Target, a methylmalonyl-CoA mutase domain-containing protein from Actinomycetes: MSSRVLIAKPGLDGHDRGAKIVARTLRDAGFEVVFTGIRQRVDTIVATALQEDVAVVGLSILSGAHLALTTRVVEGLRAAGAEDIAVVVGGTIPPDDVPRMKAAGAAAVFPTGTPLDAIVAQMRALTAVVPASPATP

Starting minibinder: PSIEEAIEEFDKDKSDENARKLMRVIIEYPDQAEEVIKALYKKFPDEMQKLHDAMVEVKKEPHPELSEEERKKRREIMNAIIIKMIDIDEENQ

Modelled complex:
Amino acid sequence: MSSRVLIAKPGLDGHDRGAKIVARTLRDAGFEVVFTGIRQRVDTIVATALQEDVAVVGLSILSGAHLALTTRVVEGLRAAGAEDIAVVVGGTIPPDDVPRMKAAGAAAVFPTGTPLDAIVAQMRALTAVVPASPATP
Amino acid sequence: PSIEEAIEEFDKDKSDENARKLMRVIIEYPDQAEEVIKALYKKFPDEMQKLHDAMVEVKKEPHPELSEEERKKRREIMNAIIIKMIDIDEENQ
């Protein structure tokens, strides 16, 4: 029951501002955030998630490869016996892809434009983090 | 412009504009895309993030002259190329 979350950008996506803002927002909300940066291999993301004992893996994907990369991370966690780690995905995800992302194993999807406070609320629900202070948007 | 000509232009000037031009050319030859991407990785290993990001930007370009079906097929081609670039990068790291 960790409040630790991993934020990662798999693949070759070089734009990390959104991922950094999310990581900072989650830290300000009381989460312990491991941020691995850009150009992360799927197997490295899985290994880091296990090594750091995270409750959630958050993927930031702006390339259009979100279905393929999400599937690979979910399958990697299952193969490692860590299917209890929730996977969430944000970025340029068309709304029509959200059901397919959830079918692939994403516990939550945050398309571009999702308010930061909505992301925090969903992350609290997924981690069962006991609030340290009342949230005030 | 041929694939070879676009590669040569990028080799001479590795700007974001020439990266986008190269990506636009590759889209027109989807049957050759995997071979070309492997050659690009071999020739320009330090530019693969730039080339990837160029394809992502090309995807955003409007094409009002194309039908919705044609635009969907074009996006599928571009997404497949992006996935191949990611696969090749992971194989070599």

The site combines the target's loop residues G11 to G14, R39, R41, S63 and A65 with its helical residues A68, L69 and R72. The binder meets it mainly through helices 4 and 5. All structures and binding changes here come from a computational model, and none is measured. Each variant edits the incumbent, the best binder so far, and is compared with it.

## Variant 1

What do Y41→E in helix 3 and D89→V in helix 5 do together?

The modelled interface improves greatly, making this the incumbent. V89 gives up the aspartate's salt bridge to target R39 but stays against target L12, plausibly a better partner for a nonpolar side chain. Position 41 loses a marginal contact with R39. Binder Q49 gains hydrogen bonds to R39 and the L12 backbone, and binder E76 pairs with target R100. This comparison cannot divide the credit between the edits.

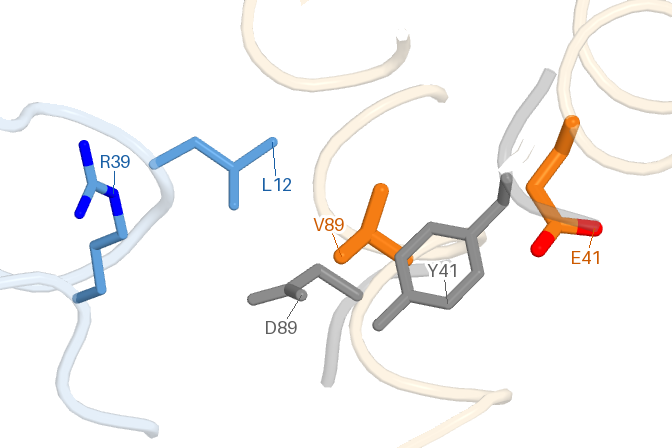
D89→V and Y41→E are shown with target L12 and R39, with old side chains gray, new ones orange and target residues blue. These views use one predicted model apiece and draw its polar contacts as dashes; the discussion ignores those that don't recur across predictions.

## Variant 2

How does helix 4 respond to H52→G and K59→I?

Computed binding goes down sharply. Glycine gives up most of the histidine's contact with target L12, and isoleucine loses the lysine's hydrogen bond to the target's S63 backbone. Either loss could matter, as could glycine's tendency to loosen helices.

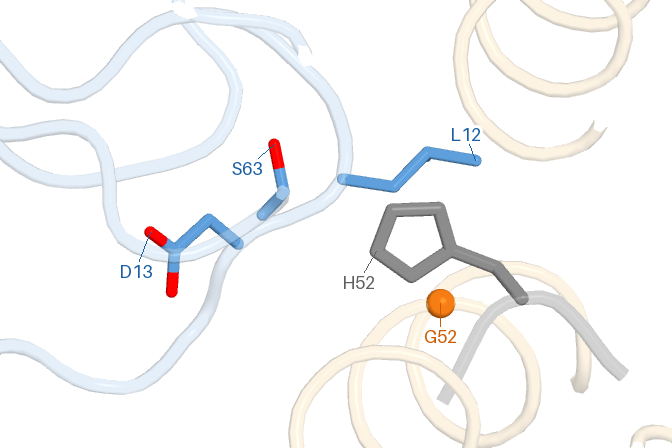
H52→G is shown with target L12, D13 and S63.

## Variant 3

What about H52→Y with V56→K, both in helix 4?

The calculation strongly disfavors the pair. In the incumbent, H52 rests against target L12 and V56 against target S63. The variant cannot be placed reliably, so crowding by the larger side chains is only a guess.

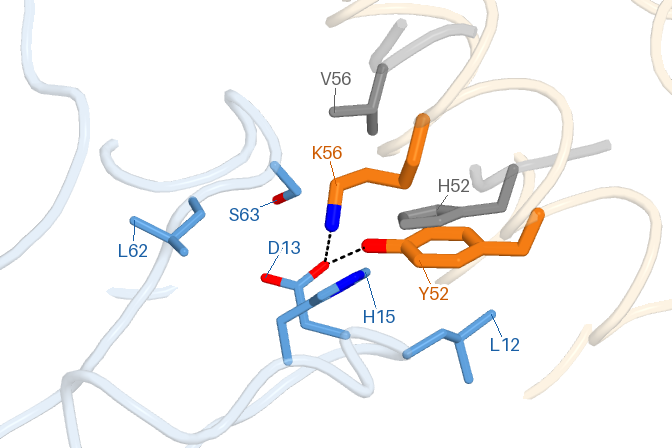
H52→Y and V56→K are shown with target L12, D13, H15, L62 and S63.

## Variant 4

How do the helix 4 neighbors H52→S and D53→Y fare?

The modelled interface deteriorates badly, and its geometry becomes uncertain. Serine may be too small to cover target L12 as histidine does, while tyrosine adds bulk where D53 only grazed that leucine.

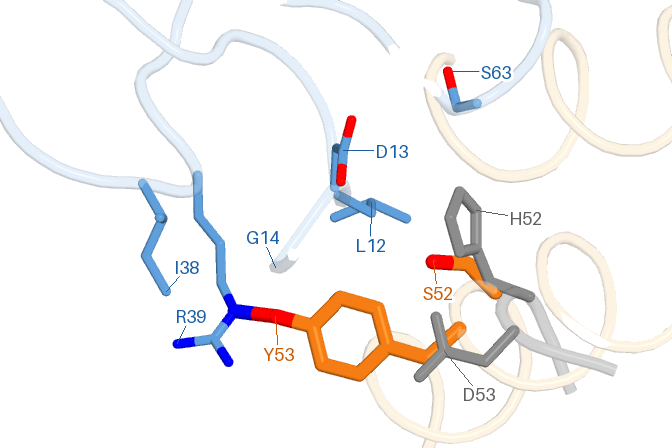
D53→Y and H52→S are shown with target residues including L12, D13 and R39.

## Variant 5

What follows from E90→Y in helix 5 and Q93→N in the terminal loop?

Computed binding falls steeply. Y90 keeps the glutamate's contacts with target R41 and adds hydrogen bonds to the target backbone at G11 and Q40, but the shorter N93 loses its hydrogen bond to R41. That loss, or removing a negative charge beside the arginine, may outweigh the new bonds.

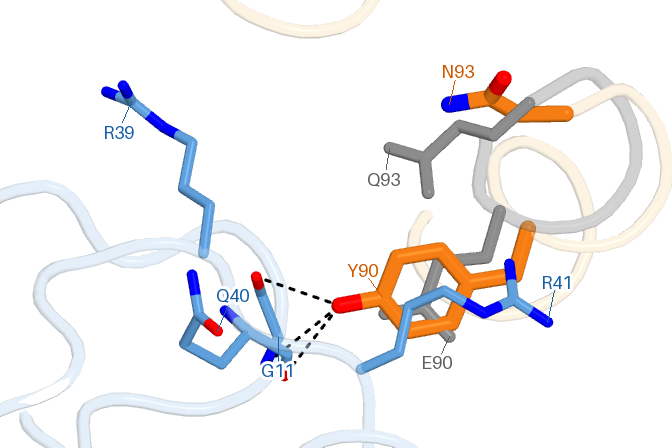
E90→Y and Q93→N are shown with target G11, R39, Q40 and R41.

## Variant 6

What happens with Q49→E in helix 4 and L66→F in a loop?

The pair is disfavored by the calculation. E49 forms a salt bridge with target R39 but loses the hydrogen bond to the target's L12 backbone, and binder E76 parts from target R100. Position 66 has no lasting contact with the target before or after.

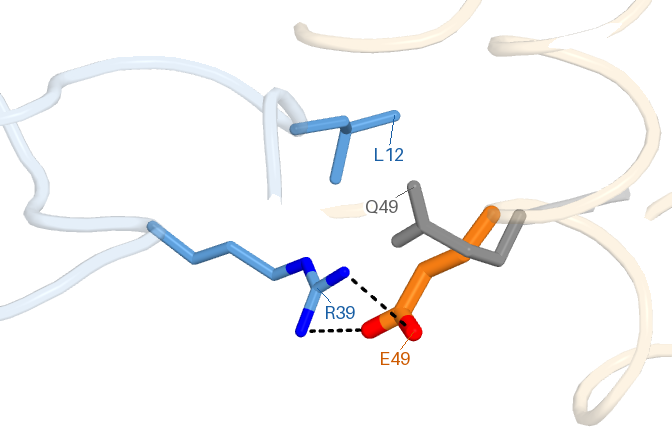
Q49→E is shown with target L12 and R39.

## Variant 7

What comes of shortening two helix 5 residues, E76→D and I82→V?

Computed binding stays about level, and the incumbent remains. V82 still meets target S63, while D76 loses the salt bridge to target R100. That bridge appears dispensable, unless the other edit compensates.

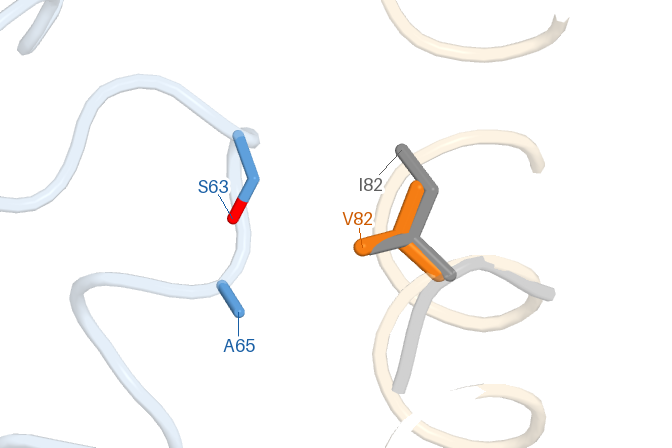
I82→V is shown with target S63 and A65.

## Variant 8

What does Q49→E do alone?

The modelled interface deteriorates sharply. The same contacts change as in variant 6, including the new salt bridge to target R39. Glutamate cannot donate a hydrogen bond to the target's L12 backbone, and shedding water from its charge may cost more than the bridge repays. The contacts do not explain the milder decline alongside L66→F.

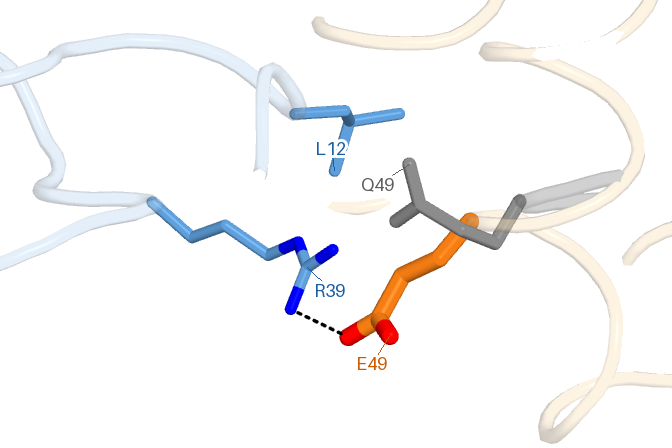
Q49→E, on its own, is shown with target L12 and R39.

## Variant 9

And Q49→I at the same position?

Computed binding goes up, and this becomes the incumbent. Isoleucine gives up both of the glutamine's hydrogen bonds yet still lies against target R39. Those bonds are therefore not essential, and losing one cannot alone explain the glutamate result. This spot seems to prefer nonpolar contact, which an arginine's hydrocarbon stem can offer.

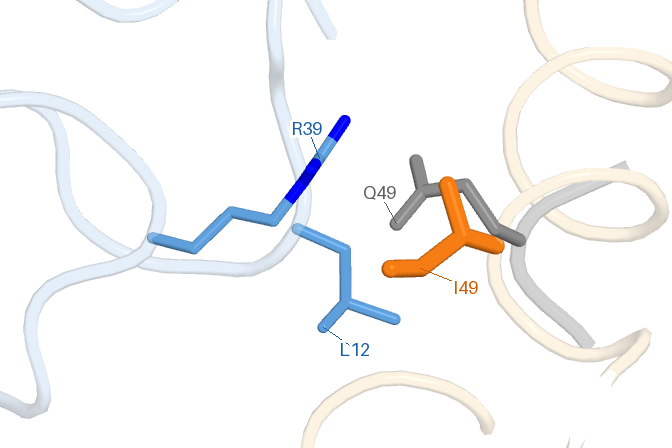
Q49→I is shown with target L12 and R39.

## Variant 10

How does I49→L perform together with Q93→M?

The modelled interface deteriorates. L49 touches target L12 as well as R39, but methionine loses the terminal glutamine's hydrogen bond to target R41. Variant 5 loses that bond too, suggesting it is useful, although neither comparison isolates it.

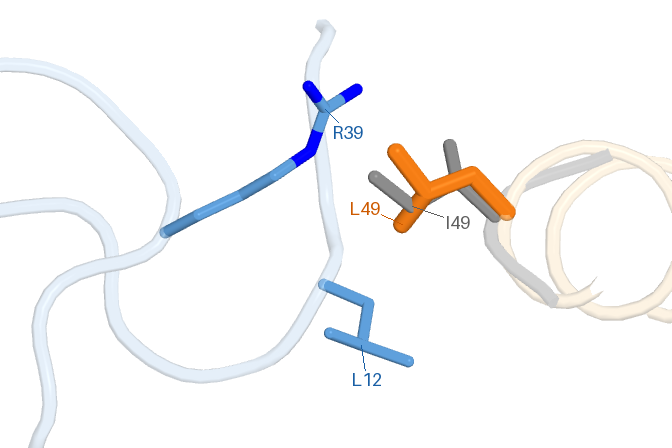
I49→L is shown with target L12 and R39.

## Variant 11

What results from the charged pair H52→R and Q93→E?

The calculation weighs heavily against it. The edits replace the residues contacting target L12 and R41, and no dependable binding arrangement emerges. Glutamate might seem suited to R41, but whether they pair cannot be judged.

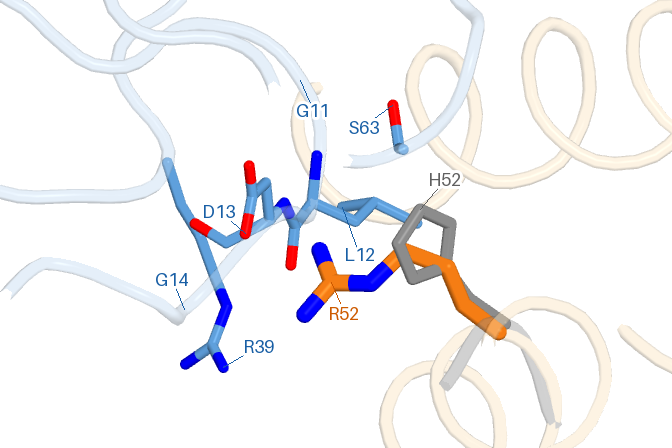
H52→R, laid onto the earlier design's pose, is shown with target residues including L12, D13 and R39.

## Variant 12

What do I83→V and I86→S do in helix 5?

Computed binding drops a long way. V83 retains contact with target A65 and A68, whereas S86 nearly loses the isoleucine's contact with target G11 and L12. Binder Q93 also lets go of target R41. The small, polar serine is the likelier cause, since it leaves a nonpolar patch poorly covered.

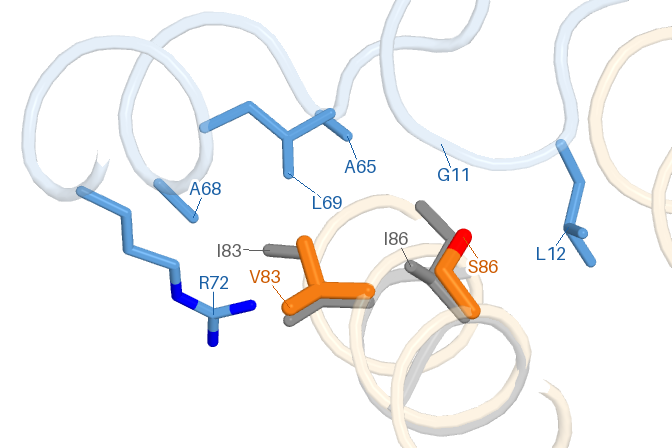
I83→V and I86→S are shown with target G11, L12, A65, A68, L69 and R72.

## Variant 13

What is the effect of D87→H in helix 5?

This edit is strongly disfavored by the calculation. The aspartate's salt bridge to target R72 disappears, and histidine finds no stable partner. Binder E90 takes up R72, apparently without making good the loss, while binder E76 leaves target R100. A negative charge at position 87 seems valuable.

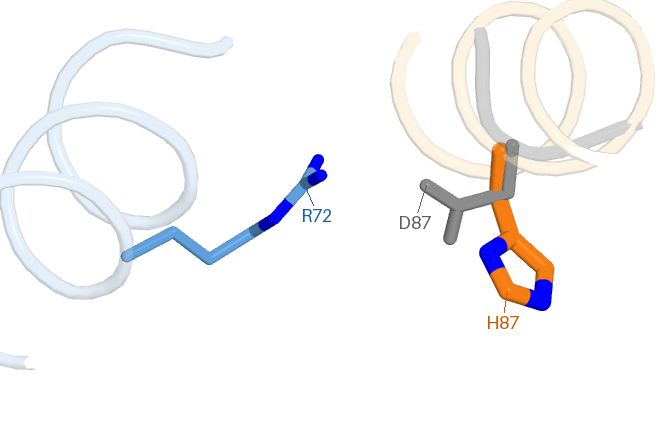
D87→H is shown with target R72.

## Variant 14

What if V89→D restores the starting residue?

The modelled interface deteriorates greatly. D89 regains its salt bridge to target R39 and still touches target L12, but the binder's contacts shift: N79 loses target G64, I82 loses target S63 and E76 loses target R100, while M48 and H52 gain contacts with L12. This single edit supports valine as a major source of variant 1's gain, perhaps because a charge beside L12 seats the binder less well.

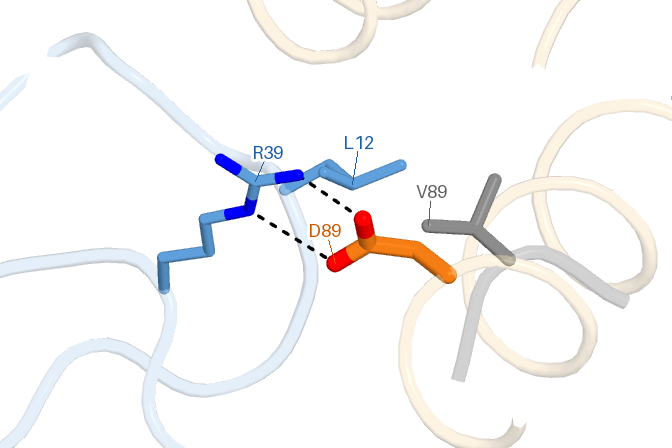
V89→D is shown with target L12 and R39.

## Variant 15

How about E9→A in helix 1?

Computed binding is essentially unchanged, so the incumbent stays. Neither side chain engages the target, which fits a position away from the interface.

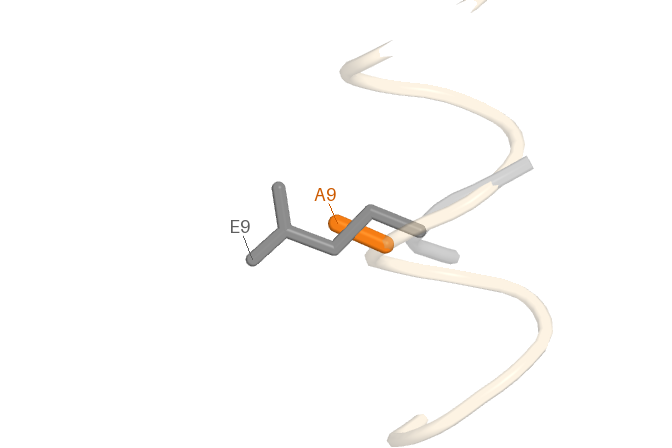
E9→A is shown, with no target residue near enough to draw.

## Variant 16

What does the charge reversal E76→R do in helix 5?

Computed binding goes down. Glutamate pairs with target R100 despite lying near target D97, whereas arginine settles on neither. Since variant 7 loses the same bridge without evident cost, repulsion from R100 is a more plausible explanation than the missing bridge alone.

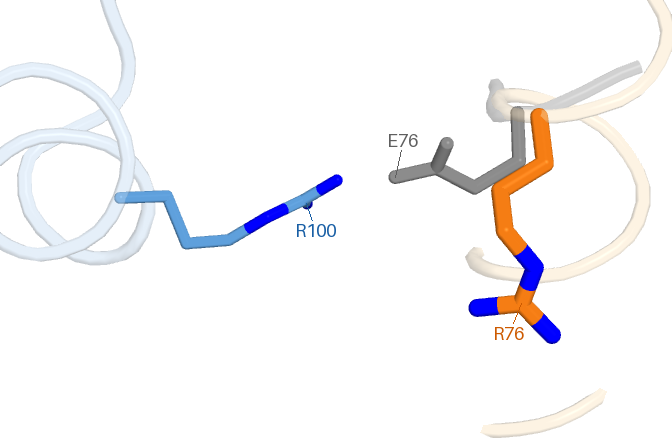
E76→R is shown with target R100.

## Variant 17

How do H52→I in helix 4 and N79→H in helix 5 turn out?

The calculation disfavors them by a wide margin. H52 normally meets target L12 and N79 meets target G64, but the variant's placement is too uncertain to interpret. Every replacement of H52 has fared badly, though always alongside another edit.

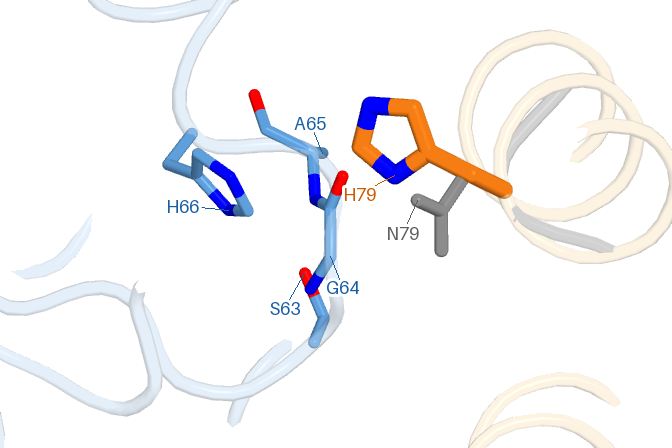
N79→H, laid onto the earlier design's pose, is shown with target S63, G64, A65 and H66.

## Variant 18

What happens when K14→P, in a binder loop, accompanies I83→V?

The modelled interface improves, and both edits enter the incumbent. V83 touches target A65 and A68 just as isoleucine does, and position 14 stays off the target, so the contacts do not explain the gain. Proline might stiffen its loop, or valine might fit more snugly. The result also points to I86→S as the problem in variant 12.

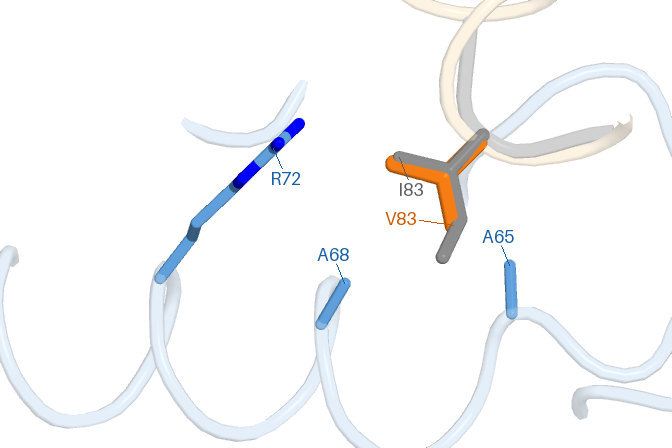
I83→V is shown with target A65, A68 and R72.

## Variant 19

What do E76→D and V89→D do together?

Computed binding goes down heavily. D76 loses target R100, D89 again pairs with target R39, and binder N79 loses its hydrogen bond to the target's G64 backbone. E76→D is tolerated in variant 7 and V89→D is costly alone, so position 89 probably drives the decline.

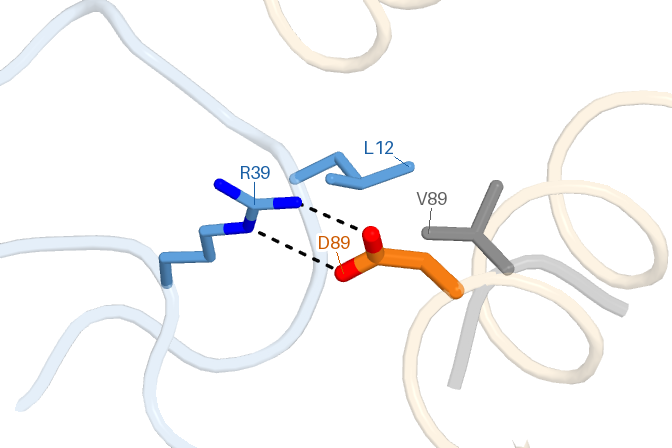
V89→D is shown with target L12 and R39.

## The resulting design

Variant 18 is the best overall, carrying K14→P, Y41→E, Q49→I, I83→V and D89→V. Its interface is confidently modelled, and its predicted binding is far better than the starting design's.

Final sequence: PSIEEAIEEFDKDPSDENARKLMRVIIEYPDQAEEVIKALEKKFPDEMIKLHDAMVEVKKEPHPELSEEERKKRREIMNAIIVKMIDIVEENQ

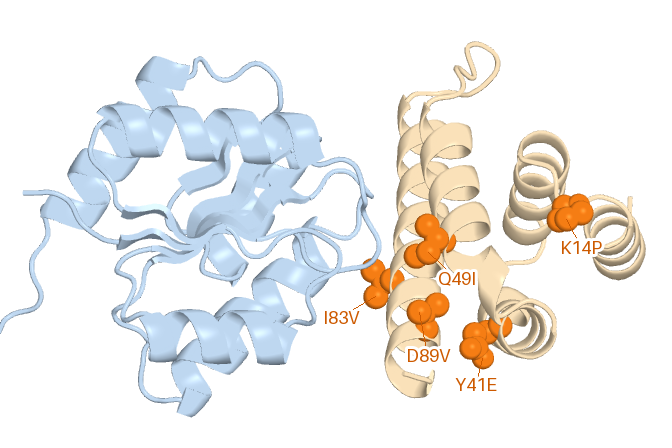
The final complex shows the target in pale blue, the binder in pale orange and side chains that differ from the start as orange spheres.

## What this target wants

The predictions favor nonpolar side chains around target L12 and R39. Single edits support the binder's I49 and V89, and a paired edit suggests that I86 needs its hydrophobic bulk. A small nonpolar residue such as V83 suits target A65 and A68.

Charge is favored selectively. Binder D87 should keep its salt bridge to target R72, while position 76 appears to accept either acid and disfavors arginine. Acids at binder positions 49 and 89 are best avoided, even though both form salt bridges with target R39.

On the weaker evidence of paired edits, the predictions also favor keeping the binder's H52 against target L12, its V56, K59 and N79 along target S63 and G64, and its E90 and Q93 beside target R41.